# Reworking a minibinder against uroporphyrinogen-III C-methyltransferase

The starting design is a 94-residue minibinder that lays its second helix and third strand against a mostly helical patch of uroporphyrinogen-III C-methyltransferase. All structures and binding outcomes here come from computation, with nothing measured experimentally.

Target: MRETTNIHPRTSRTDVPAPGGHVALIGGGPAQADLITHRGHELLLAADVVVADRLGPRALLEELAEGVEVIDVGKAPGCHTATQDEINDLLVDRALRGLRVARLKGGDPYVLGRGSEEREHCRRFGIPVEVVPGITSAVGVPAEAGIPLTHRGLSRGFTVITGHDDLDVVPRSEQHTLVILMGVSTLRRTATHLMVNGHDASTPVAIIESGGTPEQRVTLSRLHAVADVAARRKVANPAVIVVGAVVTLADDWPLELDTDAPLSGRRTAATVTSP

Starting design: GSSYEFGDVKLIVEQDDEGEIPIFEIPGFNGEIEDLKKAKEQVKEAIKIVDEQIEKAKNSGENSEEEIEDLEIIKERLEEVLEVIEEILAKKEQ

Computed backbone of the complex, before any changes:
């Protein structure tokens, strides 16, 4: 007598029932549904269970078969309904039932997404895990504003942090780009810390709110002003912050702010007037 | 634009299409310990001068509420700068 698992096959699937499940950690990319990878999309559509941080682009969820369980483990900003431990246990629970689990993560699973923690948790239970890369918001959101992270002569590399990370790891170089995720609430302290630690106060800064959506708004400023400008404009999450000379390449960069000399070479700002 | 001095610290108020942008110029921000120690003392002195101006405005007998509010904002910003300088110095001296 062979062992059988009571797995209910779906009529639209060609897979034979398997005794064990697996997890696909899928990078969903930025907000645009068509920026998911082909492999990510195929695995998403083949899933029995979809576990999503946010309900992602609506078009992707509408493509799922009627029998697919969709679990939302994230909420609007400021309302988180599942802990990371609960997410990890959910993935294991569904995979141990023999289900094909798609863990749909915004951006890329390995860039500030905790995907390696989710993978290691599943692997401790003997669950196979496939990781599918996606376009991280650290790259994809600036691209929506015409801002490259690297550019010959302006930036040879970049650092990605959250707004709560230690700033000591950020290179003090005019040819380096800093990308900050989840940095709106800490923006003033971050800008102050960079300037006190020797970053040029005139360094261009971009804030891209709601990148890749119709609500996208780009704020362009400089390090010494950005916190005040952001407060005045009531900048809100979700937002990506880019610090560096590459910001001058932005589609909307105001030409009247271009100068021939860096402010670090002038101890007095060019616009200084006496009372 | 306007400029104001609090000891060696200069506040420059720039105008753009959306309003005023305060800019603090503090000599010696370069991440080096000795220059940061000097900047720390300059910021402390600037805070003391702002405090004296707040007290003067409170005692003037004129309607100075807007001036006091502006000076309180300036003080808060300088205190934030001071905290950051102190944090960086504490790390560099370890």
């Amino acid at each position: 007598m062979r062992e059988t698992t009571n797995i209910h096959p779906r009529t639209s699937r060609t897979d034979v029932p398997a005794p064990g499940g697996h997890v696909a950690l899928i990078g969903g990319g930025p907000a645009q549904a068509d920026l998911i990878t082909h492999r990510g999309h195929e695995l998403l559509l083949a899933a029995d269970v979809v576990v999503a941080d946010r309900l992602g682009p609506r078009a992707l969820l509408e493509e799922l078969a009627e029998g697919v369980e969709v679990i939302d483990v994230g909420k609007a900003p400021g309302c988180h309904t599942a802990t990371q431990d609960e997410i990890n246990d959910l993935l294991v629970d569904r995979a141990l039932r023999g289900l094909r689990v798609a863990r749909l993560k915004g951006g890329d699973p390995y860039v500030l997404g905790r995907g390696s923690e989710e993978r290691e948790h599943c692997r401790r239970f003997g669950i196979p895990v496939e990781v599918v890369p996606g376009i991280t918001s650290a790259v994809g959101v600036p691209a929506e504003a015409g801002i490259p992270l690297t550019h010959r002569g302006l930036s040879r590399g970049f650092t990605v942090i959250t707004g709560h990370d230690d700033l000591d790891v950020v290179p003090r170089s005019e040819q380096h780009t800093l990308v900050i995720l989840m940095g709106v609430s800490t923006l003033r302290r971050t800008a102050t810390h960079l300037m006190v630690n020797g970053h040029d106060a005139s360094t261009p800064v971009a804030i891209i709110e709601s990148g890749g959506t119709p609500e996208q708004r780009v704020t362009l400023s400089r390090l010494h002003a950005v916190a005040d400008v952001a407060a005045r404009r009531k900048v809100a999450n979700p937002a990506v912050i880019v610090v560096g000379a590459v910001v001058t390449l932005a589609d909307d960069w105001p030409l009247e702010l271009d100068t021939d000399a860096p402010l670090s070479g002038r101890r007095t700002a060019a616009t200084v007037t006496s009372p | 634009g306007s400029s104001y001095e609090f000891g060696d610290v200069k506040l420059i108020v720039e105008q753009d299409d959306e309003g005023e942008i305060p800019i603090f110029e503090i000599p010696g921000f370069n991440g080096e310990i000795e220059d940061l120690k000097k900047a720390k003392e300059q910021v402390k002195e600037a805070i003391k001068i702002v405090d004296e101006q707040i007290e003067k405005a409170k005692n003037s007998g004129e309607n100075s509420e807007e001036e006091i509010e502006d000076l309180e904002i300036i003080k808060e910003r300088l205190e934030e700068v001071l905290e950051v300088i102190e944090e960086i110095l504490a790390k560099k001296e370890q």

On the binder's second helix, Val84, Ile85 and Ile88 gather around the target's Val196. Charged binder residues flank them: Arg77 pairs with target Asp228, Glu83 and Glu87 with target Arg189, and Lys91 with target Asp166 and Asp168. Along the strand, binder Ile21, Pro22 and Ile23 rest on target Ala225, Asp228 and His224, respectively. From the binder's loops, Asp16 and Glu18 reach target Arg232, while Phe29 lies against target Met195 and Val196.

Each step makes one or two replacements in the baseline, meaning the best design so far, and is judged against it.

## 1. K91E

With K91E, predicted affinity decreases sharply. Binder Lys91, on the second helix, forms salt bridges with the target's loop residues Asp166 and Asp168. With glutamate there, the model cannot place the binder reliably. The likely cause is that a third carboxylate beside two aspartates turns attraction into repulsion. Lys91 stays.

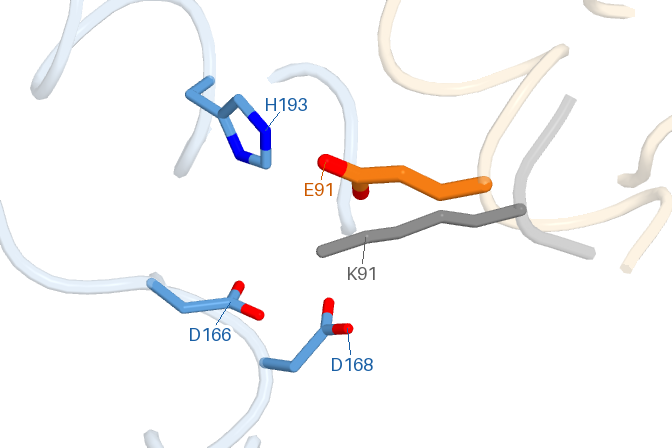
K91E beside target Asp166, Asp168 and His193, with the old side chain in gray, the new one in orange and target residues in blue. Throughout, dashed lines are the polar contacts of just the one model drawn; only those that persist from model to model count as bonds in the text.

## 2. G19A

G19A gives a poorer predicted binder. Gly19, in a binder loop, only grazes target Arg232, whereas alanine sits against it. The binder also shifts, bringing its Glu25 to target Thr271 and its Gly31 into a backbone hydrogen bond with target Val196. These added contacts do not explain the loss, and the baseline is unchanged.

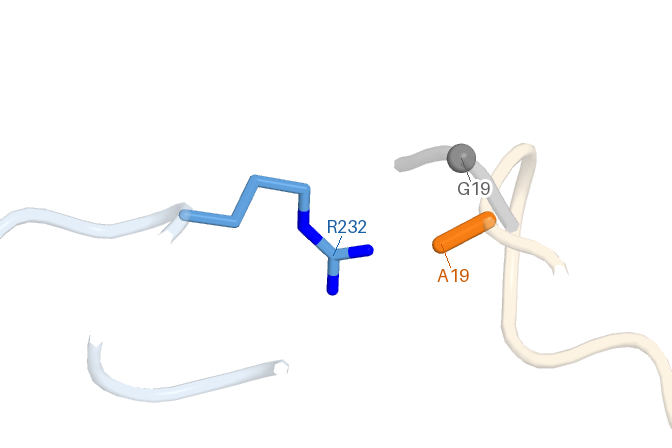
G19A next to target Arg232.

## 3. G19Q

G19Q makes the design less likely to bind, by the model. The glutamine touches target Asp228 and Arg232 and hydrogen-bonds to the Asp228 backbone. In the altered pose, binder Asp17 gains a salt bridge with that arginine. Since a small nonpolar side chain and a longer polar one both lose despite extra contacts, the loop may need glycine's backbone freedom. Gly19 is kept.

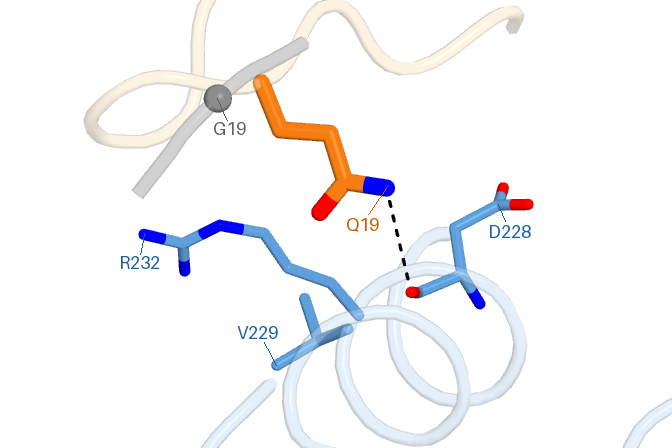
G19Q with target Asp228, Val229 and Arg232.

## 4. D16T

Predicted affinity increases with D16T. In the binder's loop, Asp16 forms a salt bridge with target Arg232, while threonine makes no lasting contact and the binder settles differently. The contacts offer no direct explanation, though losing a charge from this acidic loop might let it adopt a more suitable shape. D16T joins the baseline.

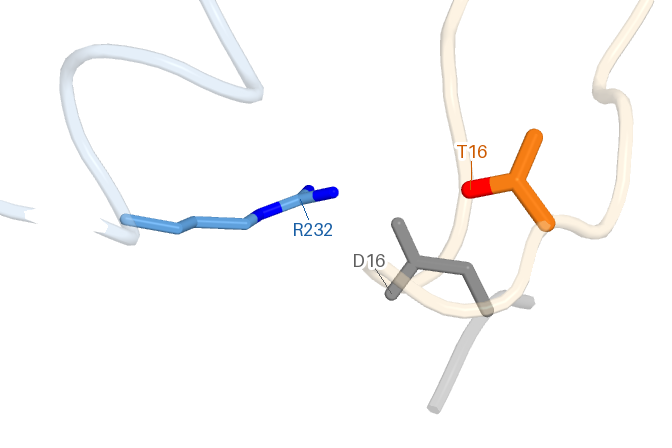
D16T and target Arg232.

## 5. P27E

P27E yields a far poorer predicted binder. The binder's loop residue Pro27 has no persistent contact with the target, yet the glutamate variant has no dependable bound arrangement. Proline restricts the backbone, so it may help by shaping the loop after the third strand. The added charge could also be at fault. Pro27 remains.

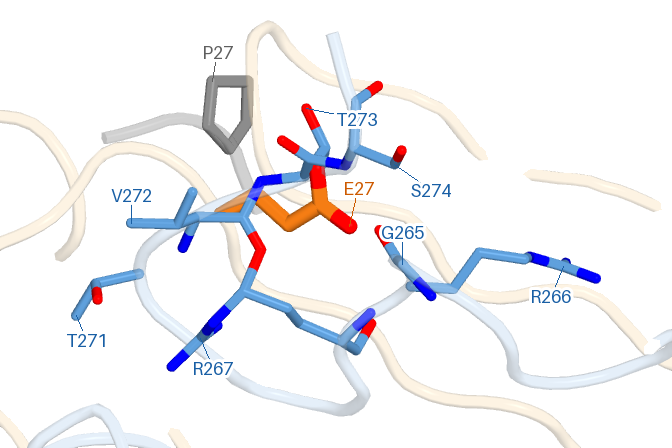
P27E laid onto the earlier design's pose, with target Gly265 to Arg267 and Thr271 to Ser274.

## 6. I21S+N59S

Combining I21S+N59S decreases predicted affinity. On the binder's strand, Ile21 rests on target Ala225. Serine only skims that residue and target His224, Asp228 and Arg232, and the pose moves. Binder position 59, in the first helix, makes no steady contact in either form. Lost hydrophobic packing at 21 is a plausible cause, but the two effects cannot be separated. Neither replacement is kept.

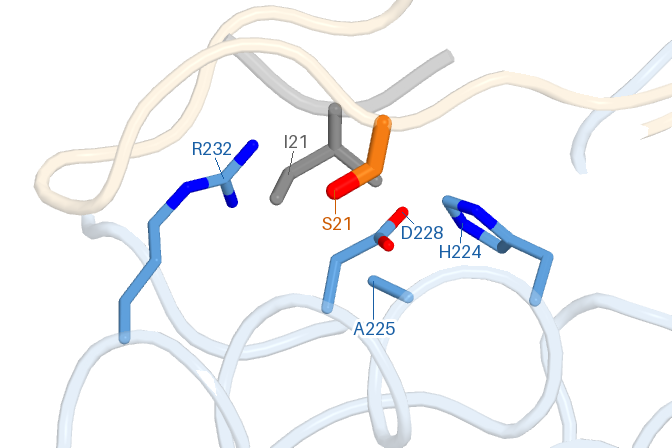
I21S among target His224, Ala225, Asp228 and Arg232.

## 7. E18T+F29W

By the model, E18T+F29W is much less likely to bind. In the baseline, binder Glu18 lies against target Val229 and has a backbone hydrogen bond with target Arg232, whereas threonine hardly reaches the arginine. Binder Phe29 now touches target Val196 and Ala269, and the bulkier tryptophan retains only Val196 as the binder repositions. Either loop replacement could be responsible, and both are dropped.

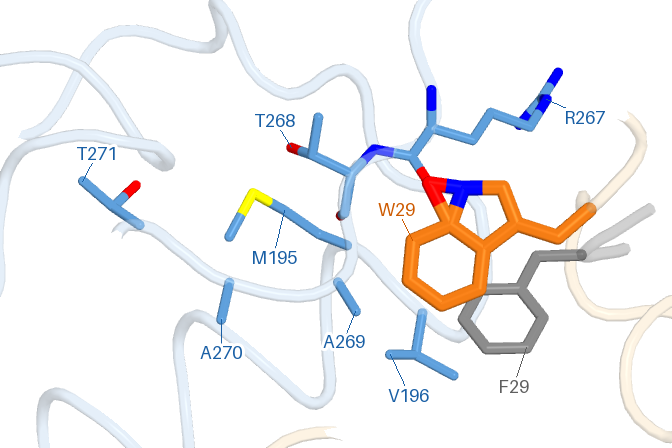
F29W with target Met195, Val196 and Arg267 to Thr271.

## 8. R77Y

R77Y makes a poorer predicted binder. Arg77, on the binder's second helix, lies along target Arg188 despite their shared positive charge. Tyrosine removes that possible repulsion but scarcely touches Arg188. Arginine's reach and charge may be worth more than the repulsion costs, since it can also pair with target Asp228, as in the starting pose. The baseline keeps Arg77.

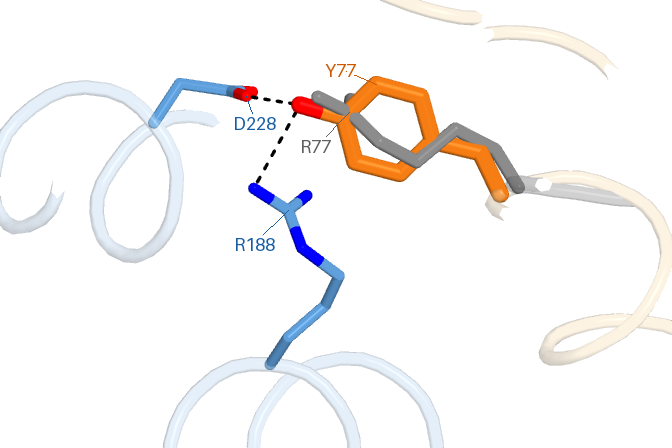
R77Y near target Arg188 and Asp228.

## 9. F29P+R77F

Predicted affinity decreases greatly with F29P+R77F. Proline at binder position 29 gives up the contacts with target Val196 and Ala269, and it may also distort the loop. Phenylalanine at binder position 77 still leans on target Arg188, but carries no charge. The loss could come from either site or both, and the pair is discarded.

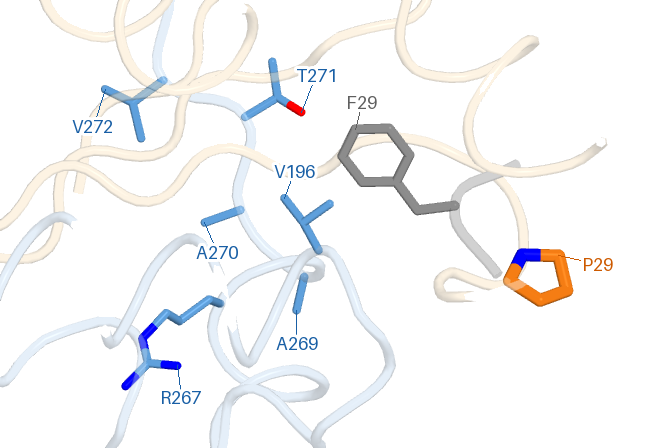
F29P with target Val196, Arg267 and Ala269 to Val272.

## 10. F29Q+K91Y

The model finds F29Q+K91Y less likely to bind. Binder Gln29 leaves target Val196 and Ala269, instead touching target Val272 and making a backbone hydrogen bond with target Thr273. Binder Tyr91 rests against target Asp168 but cannot reproduce lysine's salt bridges. The new contacts apparently fail to make up for the old ones, though each replacement's share is unknown. Neither goes forward.

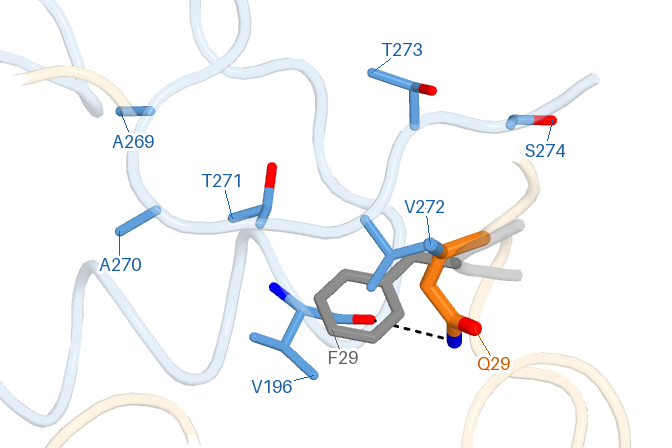
F29Q with target Val196 and Ala269 to Ser274.

## 11. F24V+I85V

F24V+I85V produces a much poorer predicted binder. On the binder's strand, Phe24 only brushes target Thr268 to Ala270. Valine meets target Ala270 and Val272 and forms a backbone hydrogen bond with the former. Binder Val85, like isoleucine, touches target Val196. Elsewhere, binder Ile21 gains target Asp228 and binder Ile73 gains target Pro275.

Nothing in these contacts accounts for the drop. Shrinking two hydrophobic side chains might weaken the binder's own core. The baseline stands.

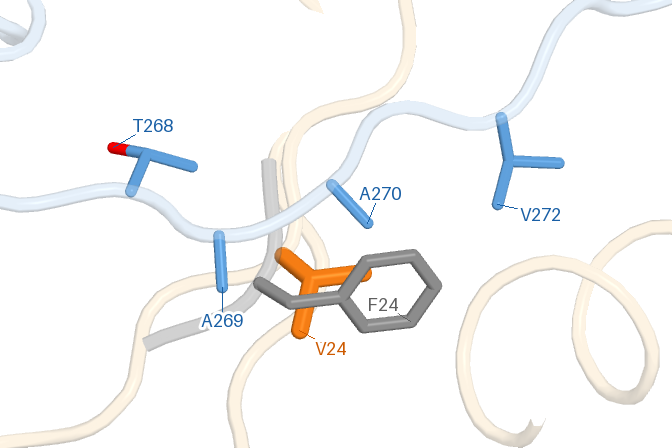
F24V alongside target Thr268, Ala269, Ala270 and Val272.

## 12. I85T

I85T gives a better predicted binder. At this position on the binder's second helix, both isoleucine and threonine touch target Val196, so the contacts leave the gain unexplained. Threonine keeps the branched shape while being smaller and more polar, which may suit the spot. It is carried forward with D16T.

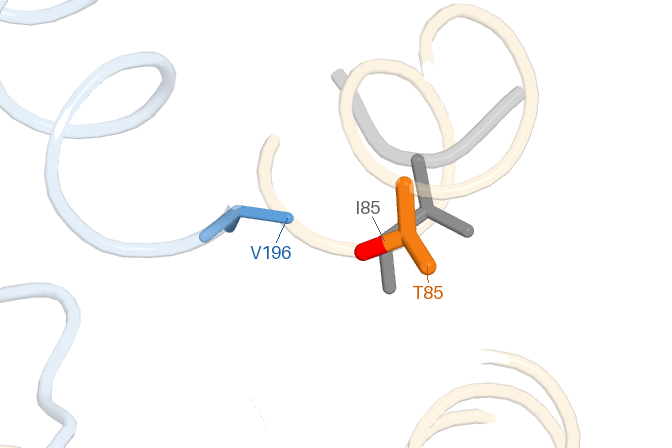
I85T beside target Val196.

## 13. E18L+I88V

With E18L+I88V, the design is more likely to bind, by the model. Binder Leu18 keeps the backbone hydrogen bond to target Arg232 and the contact with target Arg233, and it trades packing on target Val229 for Arg232. Leucine may suit the aliphatic stems of these arginines. On the helix, binder Val88 retains isoleucine's contacts with target His193, Val196 and Asn197.

As the pose adjusts, binder Ile21 gains target Asp228 and Arg232, binder Pro22 meets target Asp228, and binder Asp17 no longer sits near the like-charged target Glu256. The benefit belongs to the pair, and both enter the baseline.

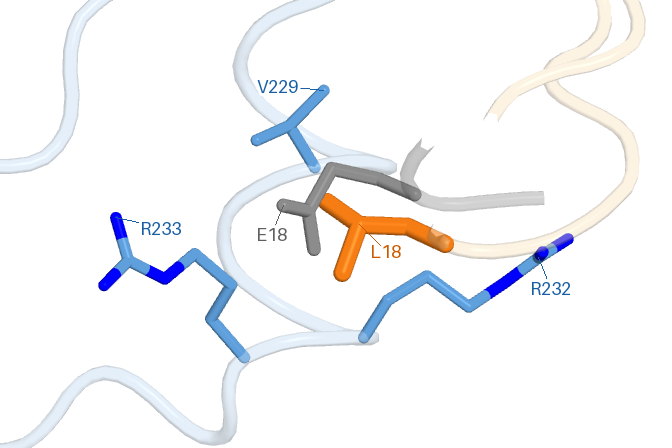
E18L with target Val229, Arg232 and Arg233.

## 14. I21F

I21F brings a large decrease in predicted affinity. Binder Ile21 fits against target Ala225, Asp228 and Arg232, while phenylalanine misses Ala225 and the binder moves. Its Ile23 gains target Arg267, but its Leu18, Pro22 and Val81 lose target Arg233, Asp228 and Thr192, respectively. The ring is probably too bulky for this site, disturbing packing well beyond it. Ile21 is retained.

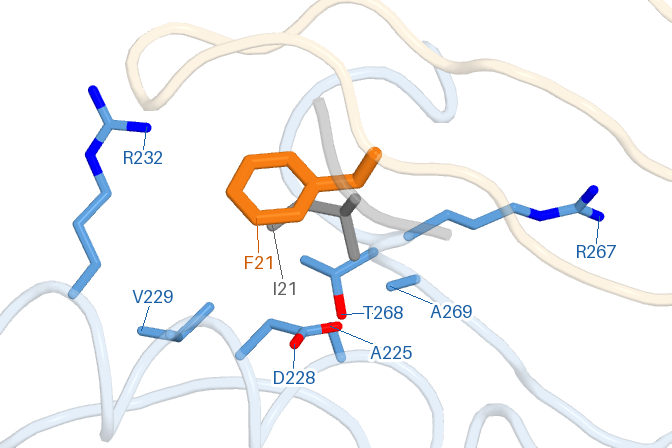
I21F with target Ala225, Asp228, Val229, Arg232 and Arg267 to Ala269.

## The resulting design and what the target favors

The best design is the one from step 13, carrying D16T+E18L+I85T+I88V. It is a far better predicted binder than the start, and its interface is modelled with confidence.

Final design: GSSYEFGDVKLIVEQTDLGEIPIFEIPGFNGEIEDLKKAKEQVKEAIKIVDEQIEKAKNSGENSEEEIEDLEIIKERLEEVLEVTEEVLAKKEQ

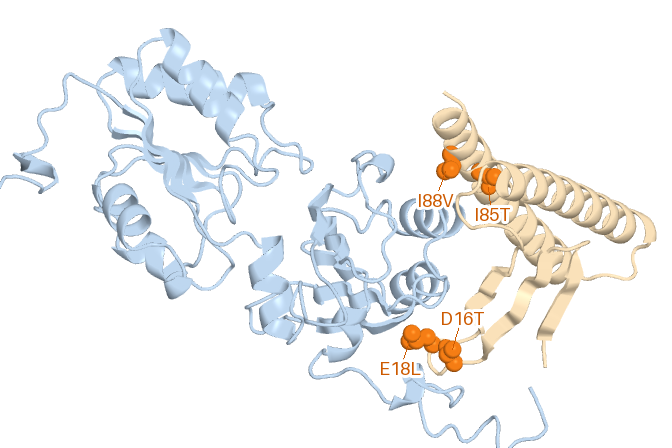
The whole final complex, with the target in pale blue, the binder in pale orange and side chains that differ from the start as orange spheres.

The predictions favor compact, branched side chains on the binder's second helix: Val84, Thr85 and Val88 surround target Val196, joined by binder Phe29 and Leu36. Every variant that replaces Phe29 fares worse, although none changes it alone. Around this patch they favor complementary charges, with binder Lys91 at target Asp166 and Asp168, binder Glu87 at target Arg189, and binder Arg77 at target Asp228.

Along the target's His224 to Arg233 stretch, the preferred design offers aliphatic packing from Leu18, Ile21, Pro22 and Ile23, plus backbone hydrogen bonds from Leu18 and Glu20 to target Arg232. Binder position 21 appears to need a medium-sized hydrophobic side chain, and position 16 does better with threonine than aspartate.

In the binder, the predictions argue against an acid at 91, an aromatic ring at 21 or 77, and giving up Gly19 or Pro27. They also caution against chasing contacts for their own sake, since several variants that gain them on the target's C-terminal stretch are poorer predicted binders.